The binder covers a surface of the ribonuclease P protein component from Bacillota where a helix lies against a beta sheet, forming a hydrophobic patch bordered by lysines and arginines. It is a 63-residue minibinder that meets this surface with its N-terminal loop and its first and third helices. All structures and binding effects described here are computed, and however plausible, none has been measured.

Target sequence: MEKKGRITKNSEYQQVFQHGKSVASRGLVLIMLKNNANGNRTGFITSKKIGNAVIRNRVKRLLRETYKMYAADLATGYDLVFVARRPAAGFDFKQAAAEMRRVLQRGGLFTV

Starting binder, the first baseline: EEEFDFDLTPEFLISLLKALGKENPELFKELKKRAEEAMRKASTNEEAKSFLFDIFEEAADEQ

Folding the sequences together gives this model.
């Protein structure tokens, strides 16, 4: 199945890092850049310093699932890169959802 | 697996540090200086990435 709404190319990540605006919370950093499309695209980054492959895969899934909870409530037209910080390794679903909401709010992305 | 596929390189992490300092010139200058030190000190790419991620975490705490 096609993975729509994901940032897939290194050059696209580099554009976000070079030109985007960052906001941070305890467990996440969000970097956001206005794109020229009608939708949002996401990227999720974990470092080997937050844990092993099992932990990193779990964190990426939590971030994707919690992002989906809020996606319909967000302004469109952004490339959004989420970087997991060390505390994210210990998040349960409720904690991950709260952190996701916090960075999206700090980024000014909610339309309501 | 659906794991993130991008190879994290020292350059990728340096770009990430620049994003954190983008709107704060003094922070940007400090992060660049620390990144250059990390690249000089590191013996391997993995060590460089480890040093750079530590700098990233410290910079994120400053926000």
């Amino acid at each position: 199945m096609e993975k729509k709404g994901r940032i897939t190319k290194n050059s696209e990540y580099q554009q976000v890092f070079q030109h985007g605006k960052s906001v941070a919370s305890r467990g996440l950093v969000l970097i956001m850049l206005k794109n020229n499309a009608n939708g949002n695209r996401t990227g999720f980054i974990t470092s080997k310093k937050i844990g092993n492959a099992v932990i990193r895969n779990r964190v990426k899934r939590l971030l994707r699932e919690t992002y989906k909870m809020y996606a319909a409530d967000l302004a469109t037209g952004y490339d959004l890169v989420f970087v997991a910080r060390r505390p994210a390794a210990g998040f349960d679903f409720k904690q991950a959802a709260a952190e996701m909401r916090r960075v999206l709010q700090r980024g000014g992305l909610f339309t309501v | 697996e659906e794991e993130f596929d991008f190879d994290l390189t020292p350059e990728f992490l340096i770009s990430l540090l620049k994003a954190l300092g983008k709107e704060n010139p003094e922070l940007f200058k400090e992060l660049k200086k620390r990144a250059e030190e990390a690249m000089r000190k590191a013996s391997t790419n993995e060590e460089a990435k480890s040093f750079l991620f530590d700098i990233f975490e410290e910079a994120a705490d400053e926000q």

## Variant 1: Ser15Leu

Ser15, in the binder's first helix, hydrogen-bonds to the target's Gln14 and rests against its Phe17. Ser15Leu is predicted to impair binding severely, and no reliable complex emerges. Leucine cannot make the serine's hydrogen bond, which may matter in this setting, but without a dependable pose that is only an inference.

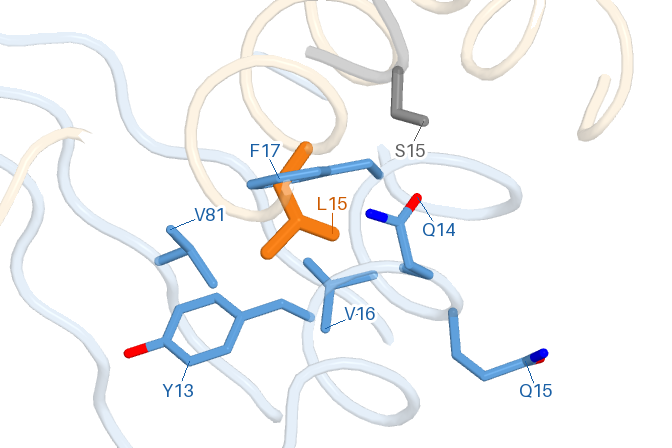
Ser15Leu laid onto the baseline pose near target Gln14 and Phe17, with the old side chain gray, the new one orange and target residues blue. Throughout, dashed lines are the polar contacts of just the one model drawn; the text counts only contacts that most of the models share.

## Variant 2: Glu2Gln + Leu16Glu + Asp54Gln

The binder's Glu2 grazes target Lys60, Leu16 sits against target Phe17, Ile31 and Val83, and Asp54 forms salt bridges with target Lys49 and Arg86. Together, the substitutions are predicted to impair binding sharply, leaving the binder's placement uncertain. Putting a charge on the hydrophobic patch and neutralizing a salt-bridge partner are both plausible causes.

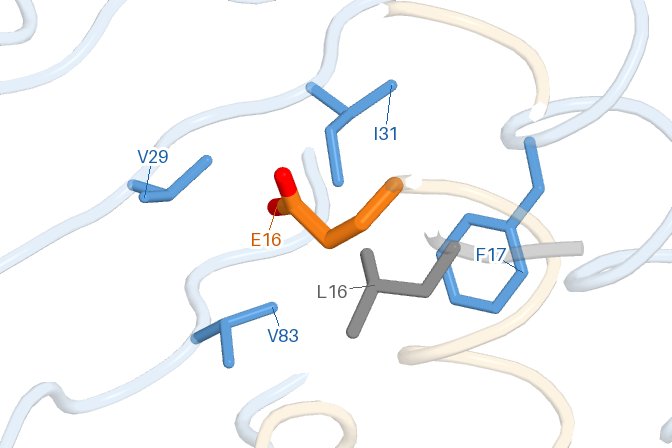
Leu16Glu laid onto the baseline pose, with target Phe17, Val29, Ile31 and Val83.

## Variant 3: Ala60Val

Near the end of the third helix, the binder's Ala60 lies against target Arg85. With valine here, predicted binding is essentially unchanged. Val60 keeps that contact and reaches target Val29, while binder Leu8 picks up target Ile45. However, binder Ala19 loses target Ser22 and Ile31, and binder Glu57 loses a backbone hydrogen bond to Arg85, so gains and losses may cancel.

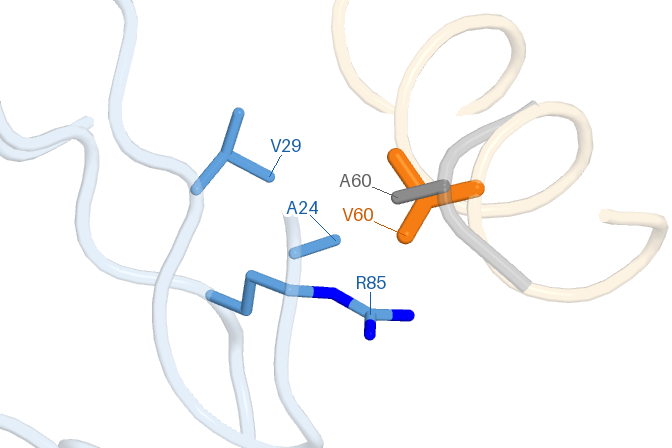
Ala60Val, with target Ala24, Val29 and Arg85.

## Variant 4: Leu20Tyr

Leu20, in the binder's first helix, only brushes target Ser22 and Val29. The model predicts that tyrosine impairs binding greatly, and it finds no convincing pose. Such light contacts do not explain the result; perhaps the leucine supports the binder's own fold, or the ring has no room.

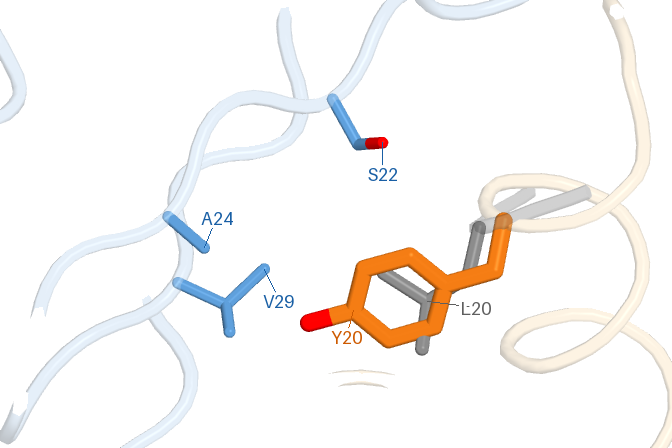
Leu20Tyr, with target Ser22, Ala24 and Val29.

## Variant 5: Phe6His + Leu8Thr

Both positions are in the binder's N-terminal loop, where Phe6 leans on target Tyr13 and Leu8 skims target Thr46. The pair leaves predicted binding about where it was. His6 has only glancing contact with target Thr46 and Lys60, Thr8 has no lasting partner, and binder Ala19 loses its hydrogen bond to target Ser22. The loop seems to contribute little in this baseline.

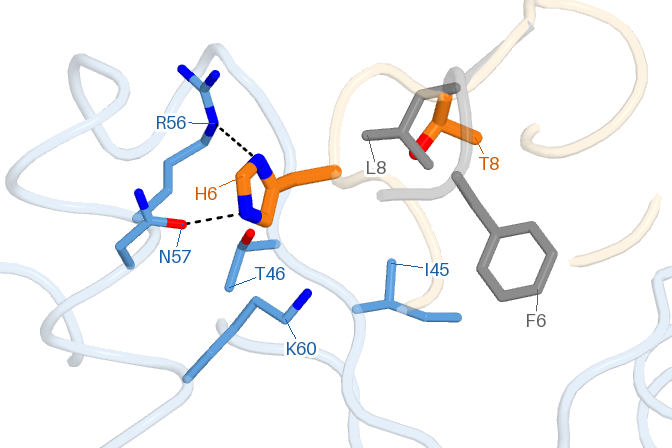
Phe6His + Leu8Thr, with the old binder laid onto the new pose near target Ile45, Thr46 and Lys60.

## Variant 6: Glu2Asp + Asp61Tyr

The binder's Glu2 is marginally in touch with target Lys60, while Asp61, in the third helix, forms a salt bridge with target Arg85. This variant is predicted to impair binding heavily and has no trustworthy pose. Since position 2 keeps its charge, losing the carboxylate at 61 is the likelier cause, though it is not tested alone.

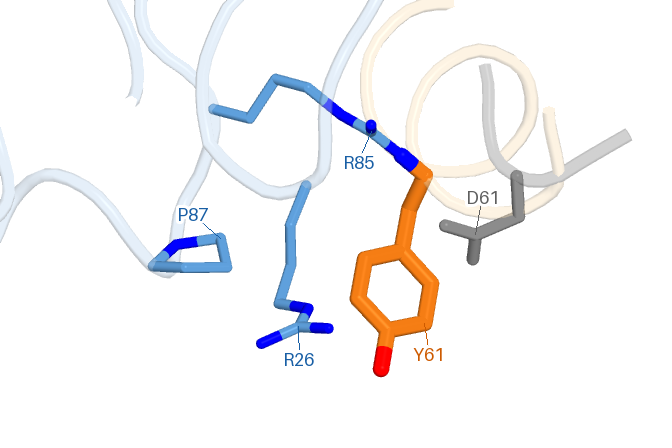
Asp61Tyr, with target Arg26, Arg85 and Pro87.

## Variant 7: Glu3Arg

Glu3, in the binder's loop, makes only faint contact with target Lys60. Reversing its charge has no appreciable effect on predicted binding. Arg3 finds no consistent partner and presumably faces solvent, which would explain why this basic target tolerates it.

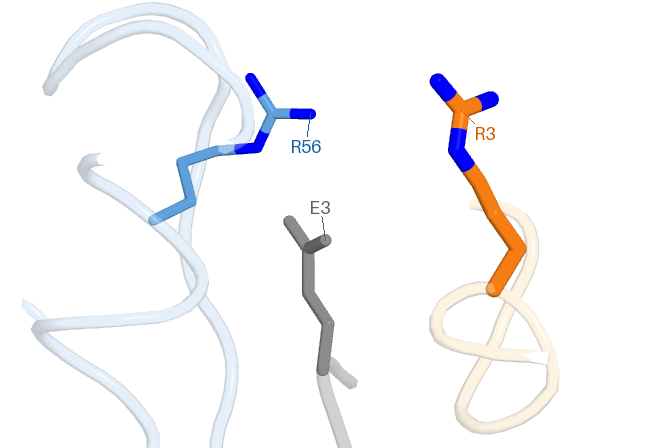
Glu3Arg, with the old binder laid onto the new pose near target Arg56.

## Variant 8: Phe6Thr + Phe56Val + Asp61Gln

In the baseline, binder Phe6 contacts target Tyr13, Phe56 covers target Val29 and Val83, and Asp61 pairs with target Arg85. A large impairment of binding is predicted, with no well-defined complex. Position 6 has already tolerated histidine, so suspicion falls more on the third helix, which gives up both an aromatic ring and a negative charge.

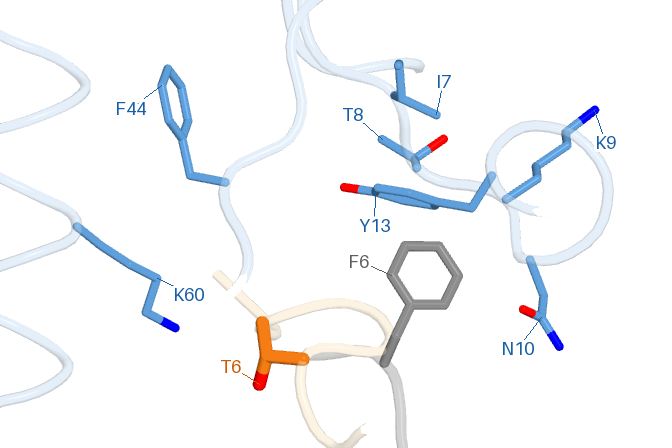
Phe6Thr, with target Asn10, Tyr13, Phe44 and Lys60.

## Variant 9: Ser15Ile + Asp61Gln

These substitutions replace the binder's serine beside target Gln14 and Phe17 and its aspartate opposite target Arg85. They are predicted to impair binding badly, and the binder cannot be placed with confidence. Losing either the hydrogen bond or the salt bridge could be responsible. Every variant so far that neutralizes Asp61 fares poorly, although each carries other changes.

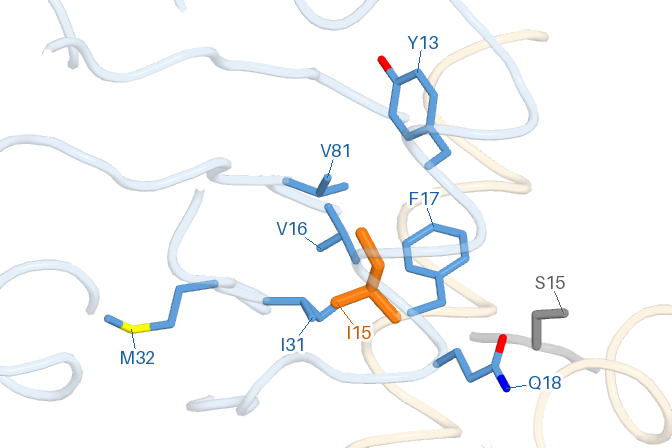
Ser15Ile laid onto the baseline pose, with target Tyr13, Phe17 and Gln18.

## Variant 10: Phe12Gln + Leu16Ile + Ala19Thr

All three lie along the binder's first helix. Phe12 touches target Tyr13, Phe17 and Ile45; Leu16 touches target Phe17, Ile31 and Val83; and Ala19 touches target Phe17 and Ile31, with a backbone hydrogen bond to target Ser22. The combination is predicted to improve binding and becomes the baseline.

Gln12 hydrogen-bonds to target Asn10 while staying against Phe17, Ile16 retains Phe17 and Ile31, and Thr19 hydrogen-bonds to the Phe17 backbone. The binder's loop also engages: Asp5 forms a salt bridge with target Lys60, and Leu8 meets Phe17 and Ile45, although binder Lys22 leaves target His19. Polar groups around a still hydrophobic center may seat the helix better, but no single substitution can be credited.

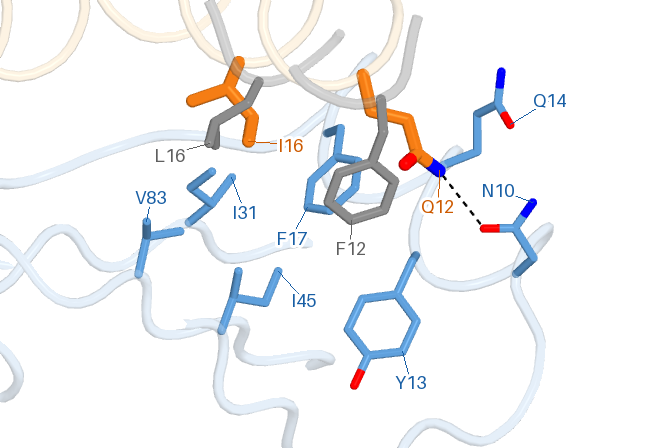
Phe12Gln + Leu16Ile, with target Asn10, Tyr13, Phe17, Ile31 and Ile45.

## Variant 11: Glu1Asn + Ser15Leu

In this baseline, binder Glu1 forms a salt bridge with target Arg6, and Ser15 contacts only target Phe17. The pair is predicted to improve binding, so both are carried forward. Asn1 makes no persistent contact, while Leu15 lies against target Gln14 and Phe17.

The same leucine fared very poorly in the starting design. Here the serine no longer has a hydrogen bond to lose, so extra nonpolar surface may come at little cost. A contribution from Glu1Asn cannot be excluded.

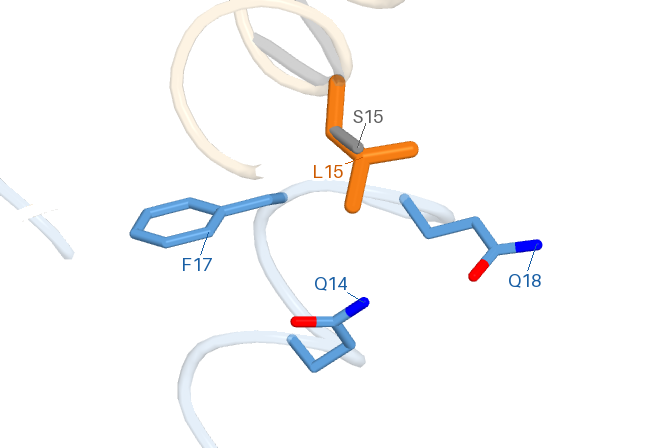
Ser15Leu, with target Gln14, Phe17 and Gln18.

## Variant 12: Phe6Trp + Leu20Arg + Lys22Glu

Binder Phe6 now nestles among target Tyr13, Phe17 and Ile45. Leu20 lightly touches target Ser22 and Val29, and Lys22 hydrogen-bonds to the backbone of target Gly20. Changing all three is predicted to impair binding drastically, with no credible docking arrangement. Tryptophan may overfill its site, arginine brings charge near a valine, and glutamate cannot donate the lysine's hydrogen bond; their shares are unknown.

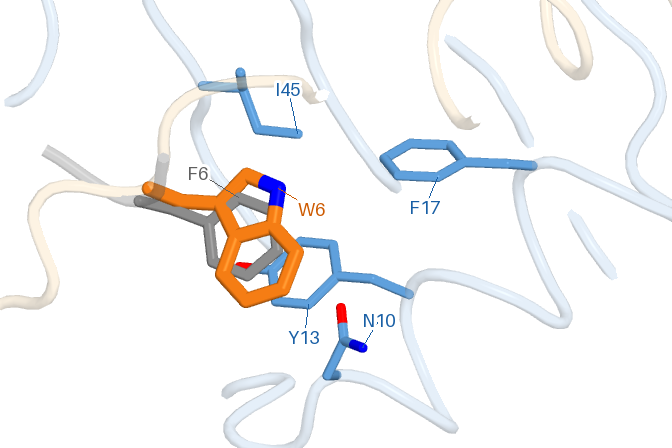
Phe6Trp, with target Asn10, Tyr13, Phe17 and Ile45.

## Variant 13: Leu8Pro

Leu8, in the loop just before the binder's first helix, contacts target Phe17 and Ile45. Proline is predicted to improve binding, and it joins the baseline. Pro8 keeps only Ile45, and binder Leu15 and Phe56 lose target Gln14 and Arg85, respectively. However, binder Phe6 gains a backbone-to-backbone hydrogen bond with target Phe44. Proline probably stiffens the loop in a shape suited to pairing with that strand.

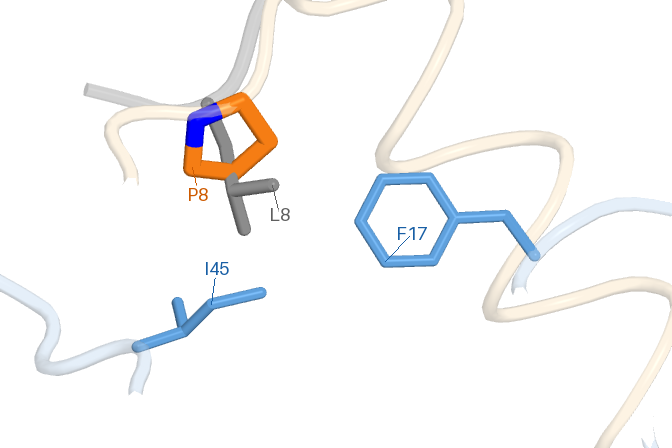
Leu8Pro, with target Phe17 and Ile45.

## Variant 14: Pro8Asp + Ala60Pro + Asp61Glu

The binder's Pro8 rests on target Ile45, while Ala60 and Asp61 both engage target Arg85. The prediction is that these substitutions impair binding substantially.

The binder shifts. Asp8 just reaches target Asn10, Pro60 grazes target Ala24 and Arg85, and Glu61 turns to target Ser25 and Arg26, forming a salt bridge with target Arg106. Despite some new contacts elsewhere, binder Phe6 loses its backbone bond to target Phe44, and Gln12 loses a hydrogen bond to target Gln14. Aspartate is a poor match for Ile45, and proline may distort the third helix.

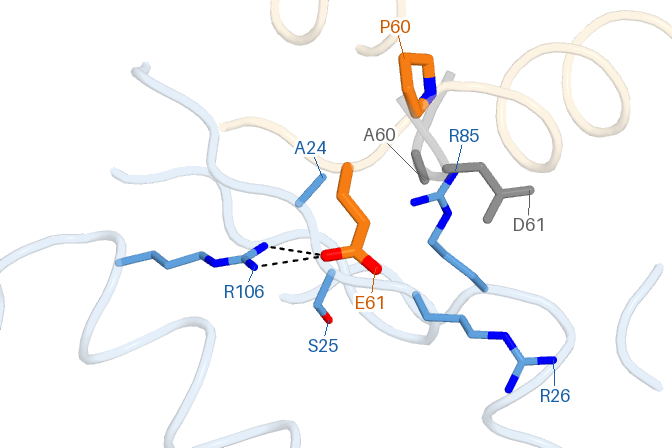
Asp61Glu + Ala60Pro, with the old binder laid onto the new pose near target Ala24, Arg26, Arg85 and Arg106.

## Variant 15: Phe4Leu + Leu20Met + Phe53Ala

Binder Phe4 lies against target Arg6, Leu20 against target Val29, and Phe53, in the third helix, against target Ser47. This set is predicted to impair binding by a wide margin.

In the displaced pose, Leu4 has no stable contact, Met20 skims target Ser22 and Val29, and Ala53 touches target Lys49. Backbone hydrogen bonds from binder Phe6 to target Phe44 and from binder Glu57 to target Arg85 disappear. The two aromatic rings may brace the pose, though neither is tested separately.

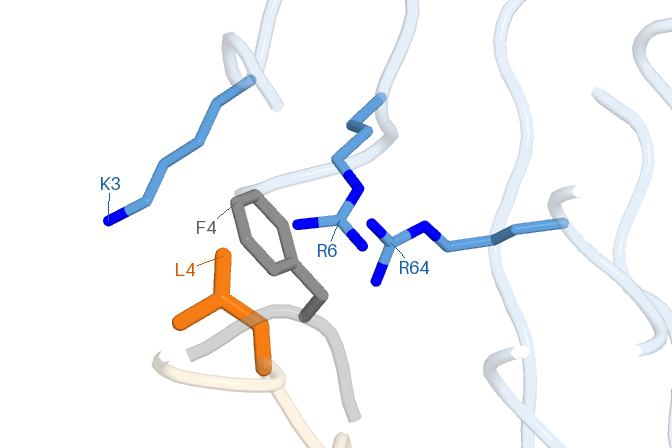
Phe4Leu, with target Lys3, Arg6 and Arg64.

## Variant 16: Asp5Gly

Asp5, in the binder's loop, contacts target Lys60 and forms a salt bridge with it. Replacing it with glycine is predicted to improve binding, and the substitution is kept. Gly5 only brushes target Phe44 and Lys60, but binder Ser50 gains packing against target Lys49, and Phe53 against target Arg86. An exposed salt bridge can be worth little, and glycine's backbone freedom may let the whole binder settle more closely.

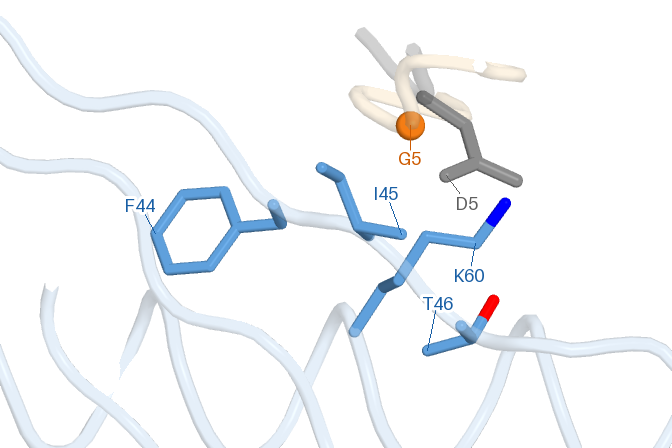
Asp5Gly, with target Phe44, Ile45, Thr46 and Lys60.

## What this target wants

The best design carries Glu1Asn + Asp5Gly + Leu8Pro + Phe12Gln + Ser15Leu + Leu16Ile + Ala19Thr. It is predicted to improve binding greatly over the start, and its interface is modelled with confidence.

Final binder: NEEFGFDPTPEQLILILKTLGKENPELFKELKKRAEEAMRKASTNEEAKSFLFDIFEEAADEQ

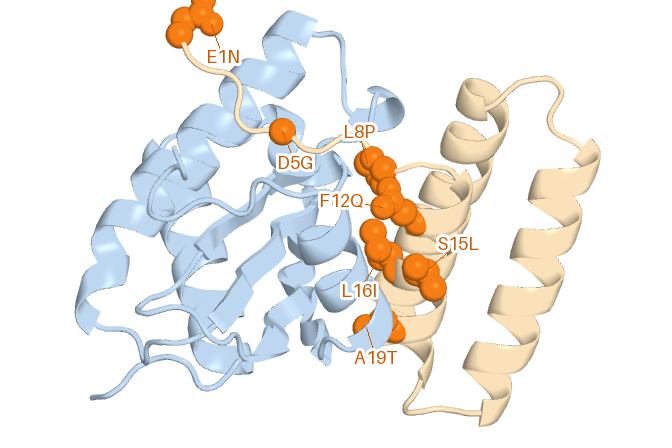
The final complex, with the target pale blue, the binder pale orange and side chains that differ from the start as orange spheres.

The predictions favor nonpolar cover for the target's hydrophobic patch: binder Phe6 and Pro8 over target Ile45, Leu15 and Ile16 around target Phe17, and Phe56 over target Val29 and Val83. At the rim they favor hydrogen-bonding side chains, with binder Gln12 reaching target Asn10 and Gln14, and Thr19 and Lys22 reaching the target's backbone. Leu15 is favored only alongside the remodelled first helix and Asn1.

The binder's loop does best with glycine at 5 and proline at 8, the Phe6 backbone paired with target Phe44, and Phe4 against target Arg6 and Arg64. The third helix keeps Phe53 against target Ser47, Lys49, Ile50 and Arg86, and offers carboxylates to the basic border: Glu46 to target Lys48, Asp54 to Lys49 and Arg86, and Glu57 and Asp61 to Arg85.

The predictions argue against a bulky ring at binder position 20. Less firmly, because these changes come in combinations, they also disfavor charge at 8, 16 or 20, proline at 60, shrinking Phe4, Phe53 or Phe56, and neutralizing Asp54 or Asp61. Acidic residues appear worth keeping on the third helix, while those at loop positions 1, 3 and 5 appear dispensable.